Engineer: The target is a DUF4279 domain-containing protein from an unclassified Methylobacterium, possibly just one domain of it.

Target sequence: MTRTDSSPALKAFATLRFEGDSLDVSTLSEMLGVTPTLAYRKGEPYRLGKRGAEKIGETGYWLLNTKDRLGTPELSDHIAFIVDILAGADKDQTFDRLKSAVGAASLSTLVTLFWFGQAGAQPPTIDPRLEGLVRRLRGAIETDFVTKGRDPERIDGRAA

Starting minibinder, 74 residues: MKDLEKLVEILRKFAGVEKPQGSAEYLIDELDNMSDEQWIDFVIDFVEDVRGSLSPKEREELRKKLEKFLESLR

In silico complex, binder last:
Amino acid sequence: MTRTDSSPALKAFATLRFEGDSLDVSTLSEMLGVTPTLAYRKGEPYRLGKRGAEKIGETGYWLLNTKDRLGTPELSDHIAFIVDILAGADKDQTFDRLKSAVGAASLSTLVTLFWFGQAGAQPPTIDPRLEGLVRRLRGAIETDFVTKGRDPERIDGRAA
Amino acid sequence: MKDLEKLVEILRKFAGVEKPQGSAEYLIDELDNMSDEQWIDFVIDFVEDVRGSLSPKEREELRKKLEKFLESLR
Repeated sequence: MTRTDSSPALKAFATLRFEGDSLDVSTLSEMLGVTPTLAYRKGEPYRLGKRGAEKIGETGYWLLNTKDRLGTPELSDHIAFIVDILAGADKDQTFDRLKSAVGAASLSTLVTLFWFGQAGAQPPTIDPRLEGLVRRLRGAIETDFVTKGRDPERIDGRAA
Repeated sequence: MKDLEKLVEILRKFAGVEKPQGSAEYLIDELDNMSDEQWIDFVIDFVEDVRGSLSPKEREELRKKLEKFLESLR
């Protein structure tokens, strides 16, 4: 049996993002059953990292990043985590409520997928369930799939 | 979020990644774990890992943009 999938992955994670002037952090968090990584209402303070200055949110923002929820470099596991949040087996009613809330608040929905692979690694495919769920929220999926390049002219510790 | 978008634009230009939001998140998470100078070097190393070596002129330009980015966070 050959090794498959993202075995040569160095890092992977996914984010689920909602943004909009009418975003209600508590309502979204409750509907999704998770605590976001970063969230604020329009006009509320936030900061980027502990050393960043306090800023005021120009719109509402809700972000969950899977990097601290899963330790695996397999992007498929991070995608499955997002799929489970949105529409796990027992969450069909919750998704309809979510879809209605996103629509009523005119929230933009974005899922980002990050994968950093070793040189020559093949990027993973995207689970069609994620694509379907995001489309129903009228959102988008954006990918950031990069590989470690190897400069053919690089000196591998042989430099004088 | 506006501050992250500044880093995204820097990465788009220097790493050649069309939509580097994930790369930006990956890099920004280390801000609390290292000094500003270490973080700038970390970002430059990431860019060179992804796109290949930068010229000295490109590296200096990137360093200055990252310094401005960090100043904008304060």

Where does the binder sit?

Analyst: Across the target's strands and neighbouring loops, where aromatic and aliphatic side chains lie among many charged ones. Every structure and outcome here is computed from a predicted interface, not measured.

Engineer: Does the binder mutation Lys19Asn weaken or strengthen the association?

Analyst: Neither, in the prediction. This loop lysine rests against target Glu142, while asparagine only grazes target Thr143 and Asp144, so that packing seems dispensable. The starting design remains the reference, the best so far, on which each mutant is built and judged.

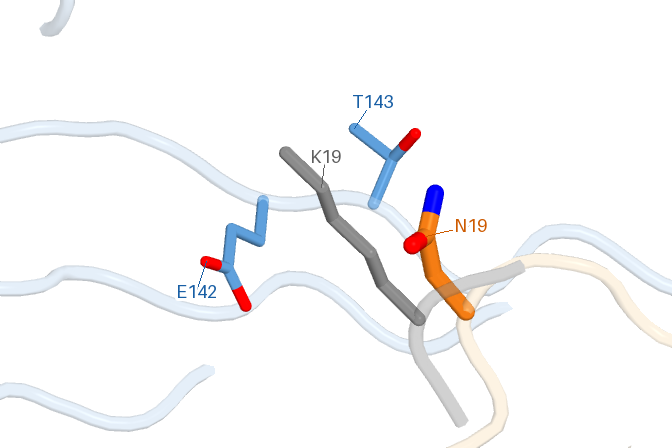
Lys19Asn near target Glu142 and Thr143, with the old side chain gray, the new one orange and target residues blue. Each close-up shows one of several predicted models, with close polar atoms joined by dashes; a bond that most other predictions lack is treated as absent in the text.

Engineer: Does Leu73Glu push affinity up or down?

Analyst: Neither direction, as modelled. Leu73, in helix 4, contacts target Leu48 and shares a backbone hydrogen bond with target Ala53. Glutamate instead forms a salt bridge with target Lys55, and binder Ile28 also leaves Leu48. The gain and losses may cancel.

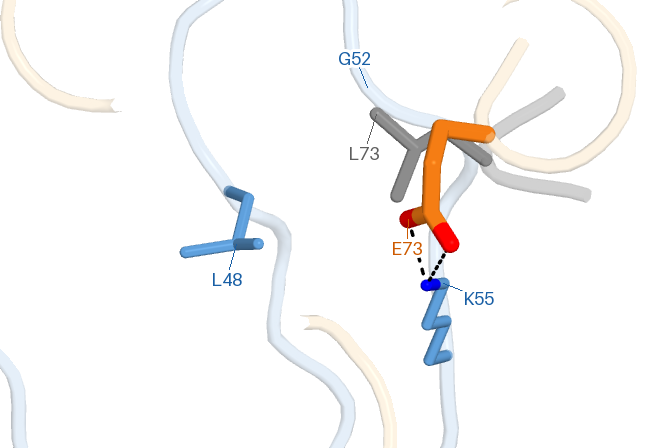
Leu73Glu with target Leu48, Gly52 and Lys55.

Engineer: How would binding shift with Phe46Val?

Analyst: It is predicted to weaken. Phe46, in helix 3, lies against target Phe116. Valine makes no lasting contact, probably because it is too short to reach that ring. Binder Asp32 also loses its packing against target Gly49.

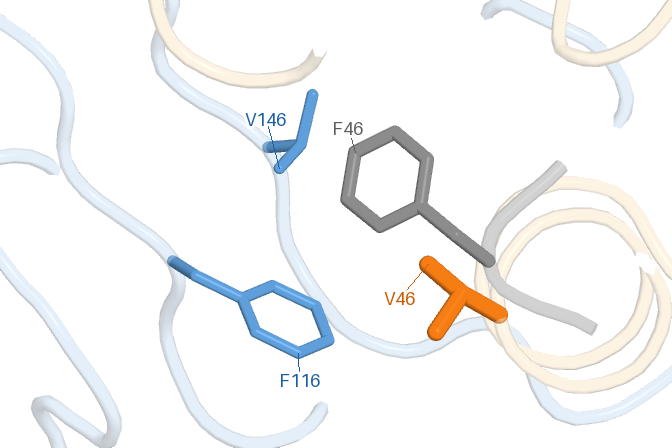
Phe46Val with target Phe116 and Val146.

Engineer: Is Asp29Lys bad news for binding?

Analyst: Yes, the prediction is worse. Asp29, in helix 2, forms a salt bridge with target Lys67. Lysine pairs with target Asp68 and touches Thr37 instead, while binder Tyr26 and Phe46 gain packing. These apparently cannot make up for replacing an attraction to Lys67 with a like charge.

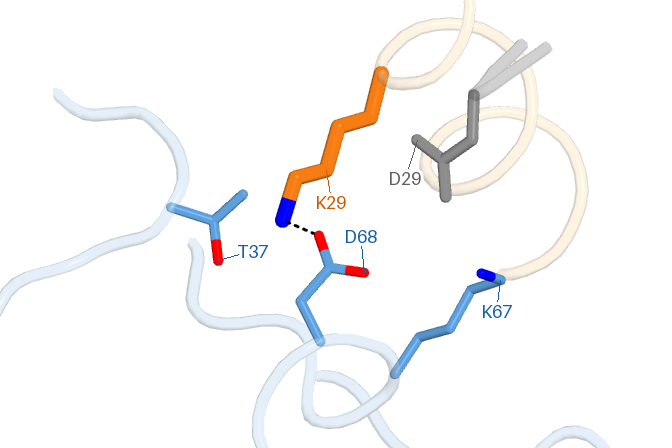
Asp29Lys with target Thr37, Lys67 and Asp68.

Engineer: What is the verdict on Gly22Trp?

Analyst: Very unfavourable; predicted binding falls sharply. The backbone of Gly22, in helix 2, hydrogen-bonds to target Asp144. The mutant cannot be placed reliably, so its contacts are unknown, but such a close approach plausibly leaves no room for an indole ring.

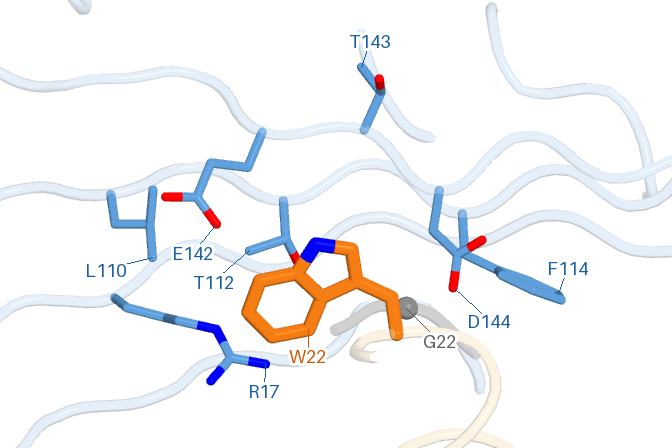
Gly22Trp with target residues including Thr112, Phe114 and Asp144.

Engineer: Does Asp3Glu gain or lose affinity against the reference?

Analyst: It gains predicted affinity and becomes the reference. Asp3, in helix 1, only brushes target Tyr46, Leu48 and Lys55, whereas glutamate hydrogen-bonds to Tyr46. The extra methylene probably brings the same carboxylate within reach of a partner.

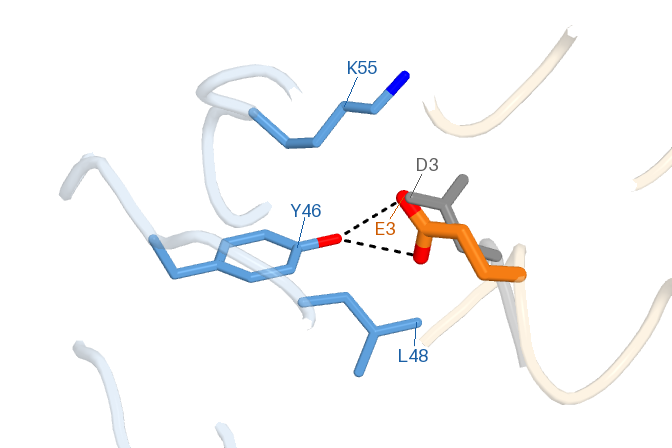
Asp3Glu with target Tyr46, Leu48 and Lys55.

Engineer: Does Glu48Lys weaken or strengthen the association?

Analyst: It weakens the modelled association. Neither side chain at this helix 3 position keeps contact with the target, so the contacts don't explain the loss.

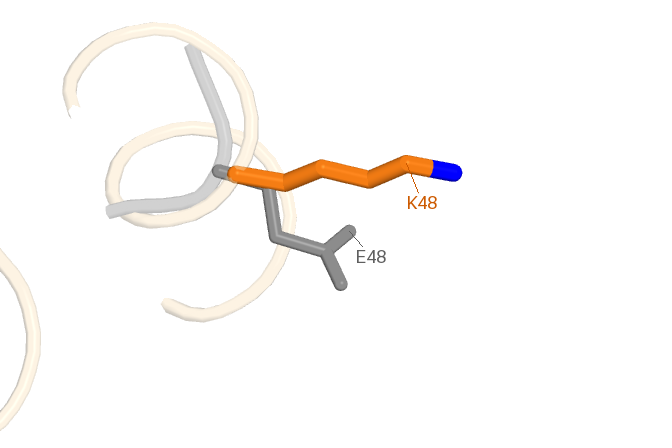
Glu48Lys, with no target residue near enough to draw.

Engineer: Which way does Lys2Tyr push affinity?

Analyst: Down, by prediction. Lys2, in helix 1, both touches target Glu58 and forms a salt bridge with it. Tyrosine keeps only the packing. Although binder Met1 gains a backbone hydrogen bond to target Tyr61, the charge pair seems to be worth more.

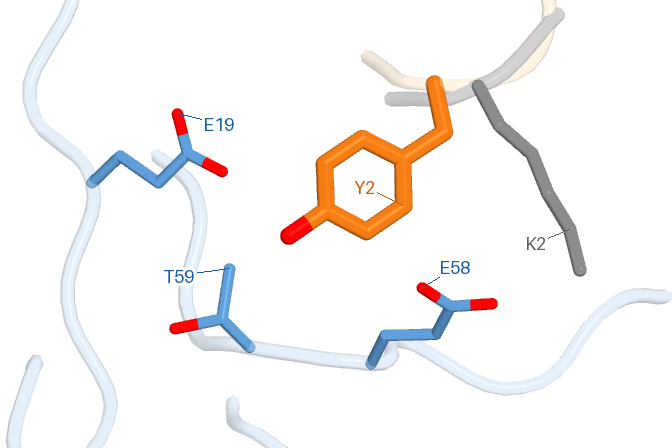
Lys2Tyr with target Glu19, Glu58 and Thr59.

Engineer: How would binding shift if the binder took on Ser23His?

Analyst: It is expected to weaken greatly. Ser23, in helix 2, hydrogen-bonds to target Asp144 through both backbone and side chain. Histidine retains those bonds and adds packing against target Phe114, Asp144 and Val146, but binder Tyr26 loses Phe114 and picks up target Lys67. The larger ring may crowd Tyr26 out of a better arrangement.

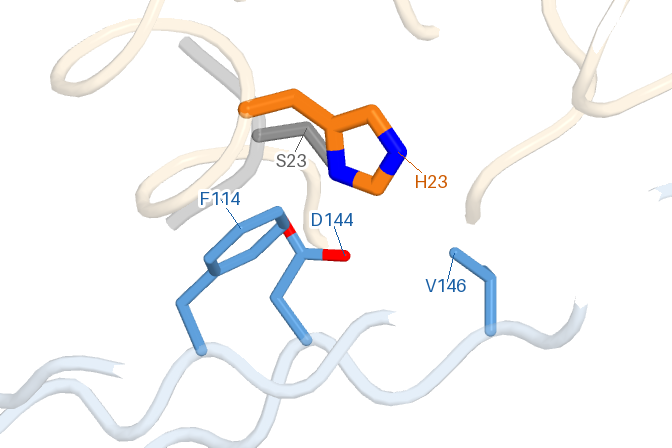
Ser23His with target Phe114, Asp144 and Val146.

Engineer: Is Asp32Asn bad news?

Analyst: Yes, predicted binding is far worse. Asp32, in helix 2, nestles against target Gly49 and Lys50 and hydrogen-bonds to the Lys50 backbone. Asparagine scarcely meets either. Elsewhere, binder Glu25 and Val50 gain contacts while Lys19 and Asp49 lose some. Since size hardly changes, this basic target loop probably favours the charged carboxylate as a hydrogen-bond acceptor.

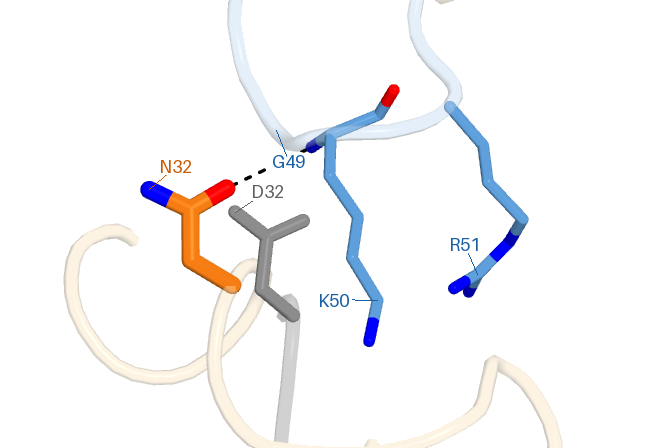
Asp32Asn with target Gly49, Lys50 and Arg51.

Engineer: What verdict does Gln21Arg get?

Analyst: Favourable; computed binding goes up, and Arg21 joins Glu3 in the reference. Gln21, in helix 2, only skims target Thr112, Glu142 and Asp144. Arginine forms a salt bridge with Glu142 and lies along target Arg17 and Leu110. Its reach and charge pairing apparently outweigh the nearby positive charge of Arg17.

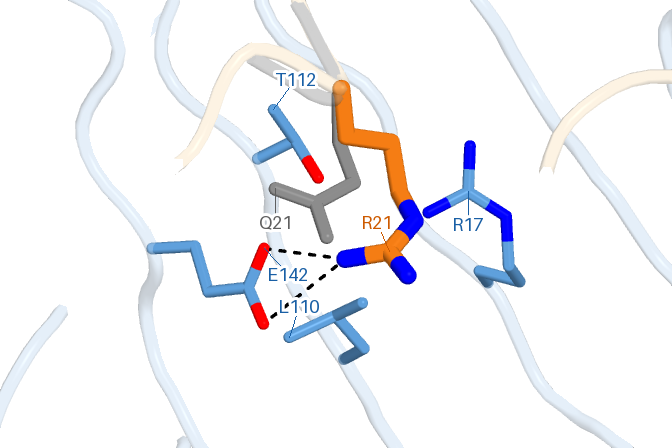
Gln21Arg with target Arg17, Leu110, Thr112 and Glu142.

Engineer: Does Asp41Asn gain or lose affinity against that reference?

Analyst: It loses predicted affinity. Neither residue at this helix 3 position steadily contacts the target. Binder Leu73 and Arg74 lose packing against target Leu48 and Arg51, respectively, but no local contact explains the result.

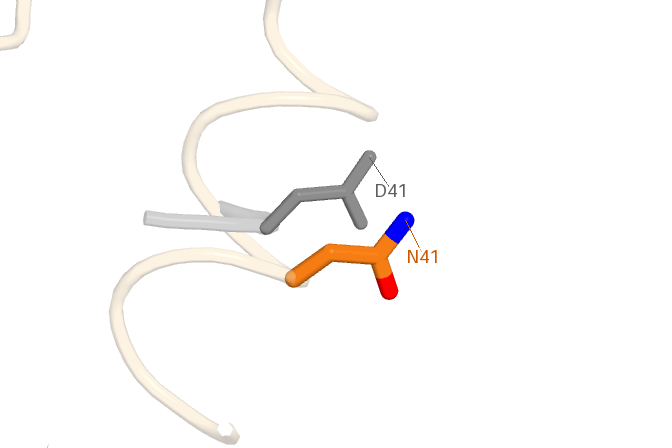
Asp41Asn, with no target residue close enough to show.

Engineer: On the current reference, does Lys19Asn weaken or strengthen the association?

Analyst: Again neither, as modelled. Packing against target Glu142 gives way to glancing contact with Glu142, Thr143 and Asp144. Binder Leu73 and Arg74 lose the same packing as in the Asp41Asn mutant, which suggests those losses alone cost little.

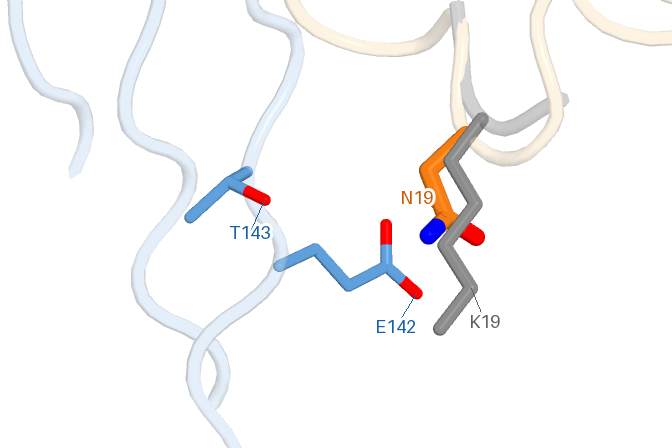
Lys19Asn with target Glu142 and Thr143.

Engineer: Does Gly52Trp in the binder push affinity up or down?

Analyst: Far down, in the prediction. This loop glycine has no stable target contact, while tryptophan touches target Arg150, Asp151, Pro152 and Ile155. Binder Leu73 and Arg74 again lose contacts, which hardly explains so large a drop. The turn between helices 3 and 4 may need glycine's backbone freedom.

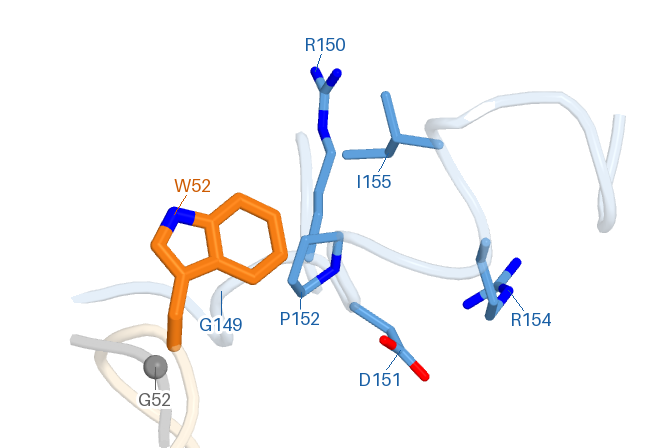
Gly52Trp with target residues including Arg150, Asp151, Pro152 and Ile155.

Engineer: How would binding respond to Leu31Pro?

Analyst: It is predicted to weaken severely. The backbone of Leu31, in helix 2, hydrogen-bonds to target Arg51, whereas proline holds no contact. Binder Trp39 now meets that arginine, but binder Glu3 and Arg21 lose packing. Proline lacks the amide hydrogen a helix uses, so a distortion could account for these scattered changes.

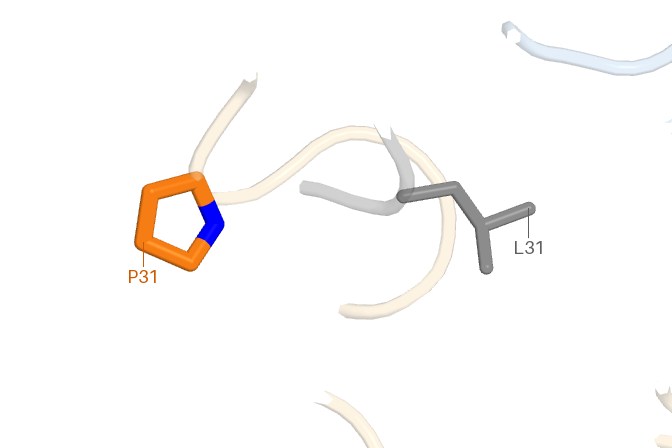
Leu31Pro, with the old binder overlaid on the new pose and no target residue near enough to draw.

Engineer: Is Leu73Tyr bad news for binding?

Analyst: Neither good nor bad, as computed, so the reference stands. Tyrosine keeps leucine's contacts with target Leu48 and Ala53, hydrogen-bonds to the backbones of target Leu48 and Gly52, and leans on target Arg51 and Gly52. Binder Glu3 also gains a salt bridge with target Lys55. As with glutamate, this nearly terminal position seems tolerant, and extra contacts bring no clear benefit.

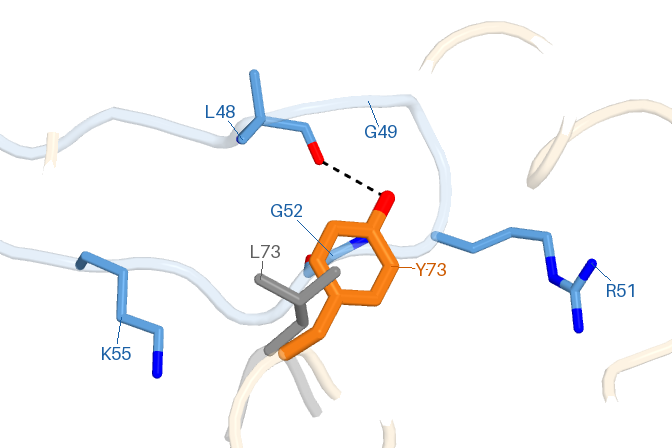
Leu73Tyr with target Leu48, Gly49, Arg51, Gly52 and Lys55.

Engineer: What is the verdict on the binder's Arg51Lys?

Analyst: Neutral; predicted binding is flat, and arginine stays. In helix 3, it lies against target Arg154 despite their like charges, while lysine makes no persistent contact. Lost packing and relieved repulsion may balance.

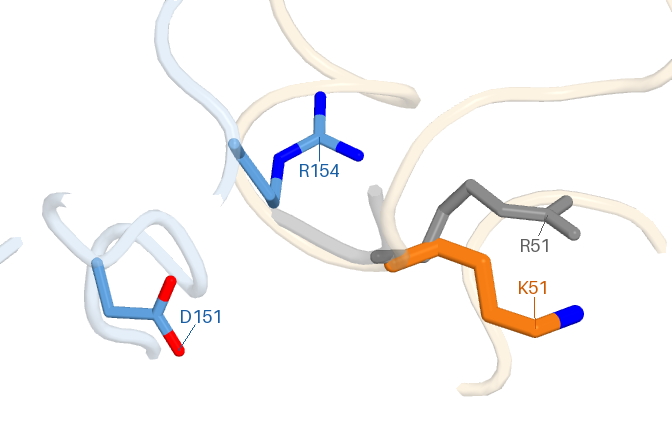
Arg51Lys with target Asp151 and Arg154.

Engineer: Which design is best overall?

Analyst: The one carrying Asp3Glu and Gln21Arg. It is predicted to bind far better than the start, with a confidently modelled interface.

Final sequence: MKELEKLVEILRKFAGVEKPRGSAEYLIDELDNMSDEQWIDFVIDFVEDVRGSLSPKEREELRKKLEKFLESLR

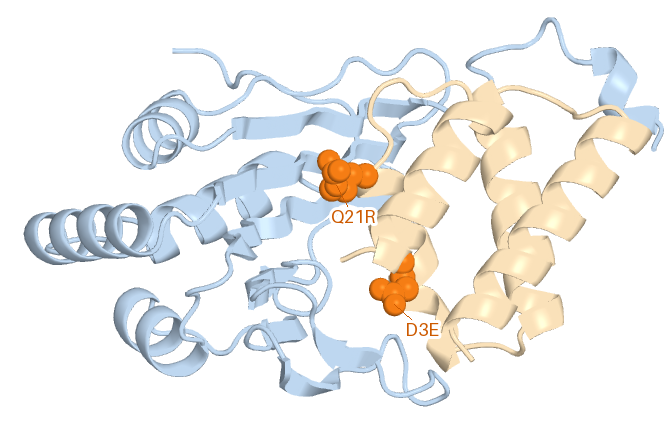
The final complex, with the target pale blue, the binder pale orange and the Asp3Glu and Gln21Arg side chains as orange spheres.

Engineer: What does this target want from a binder?

Analyst: The predictions favour a closely seated helix 2, with small Gly22 and Ser23 against target Asp144, acidic Asp29 by target Lys67, and Asp32 at the target Lys50 backbone. They favour charged side chains long enough to reach partners: binder Arg21 to target Glu142, binder Glu3 to target Tyr46, and binder Lys2 to target Glu58. Binder Phe46 supplies an aromatic ring for target Phe116.

They disfavour bulk at binder positions 22, 23 and 52, proline at 31, and shrinking Phe46 to valine. They also argue against removing the binder's negative charges at 29 and 32, or at 41 and 48, where the reason is unclear. Binder positions 19, 51 and 73 tolerate the substitutions tried, and added contacts alone don't guarantee better predicted binding.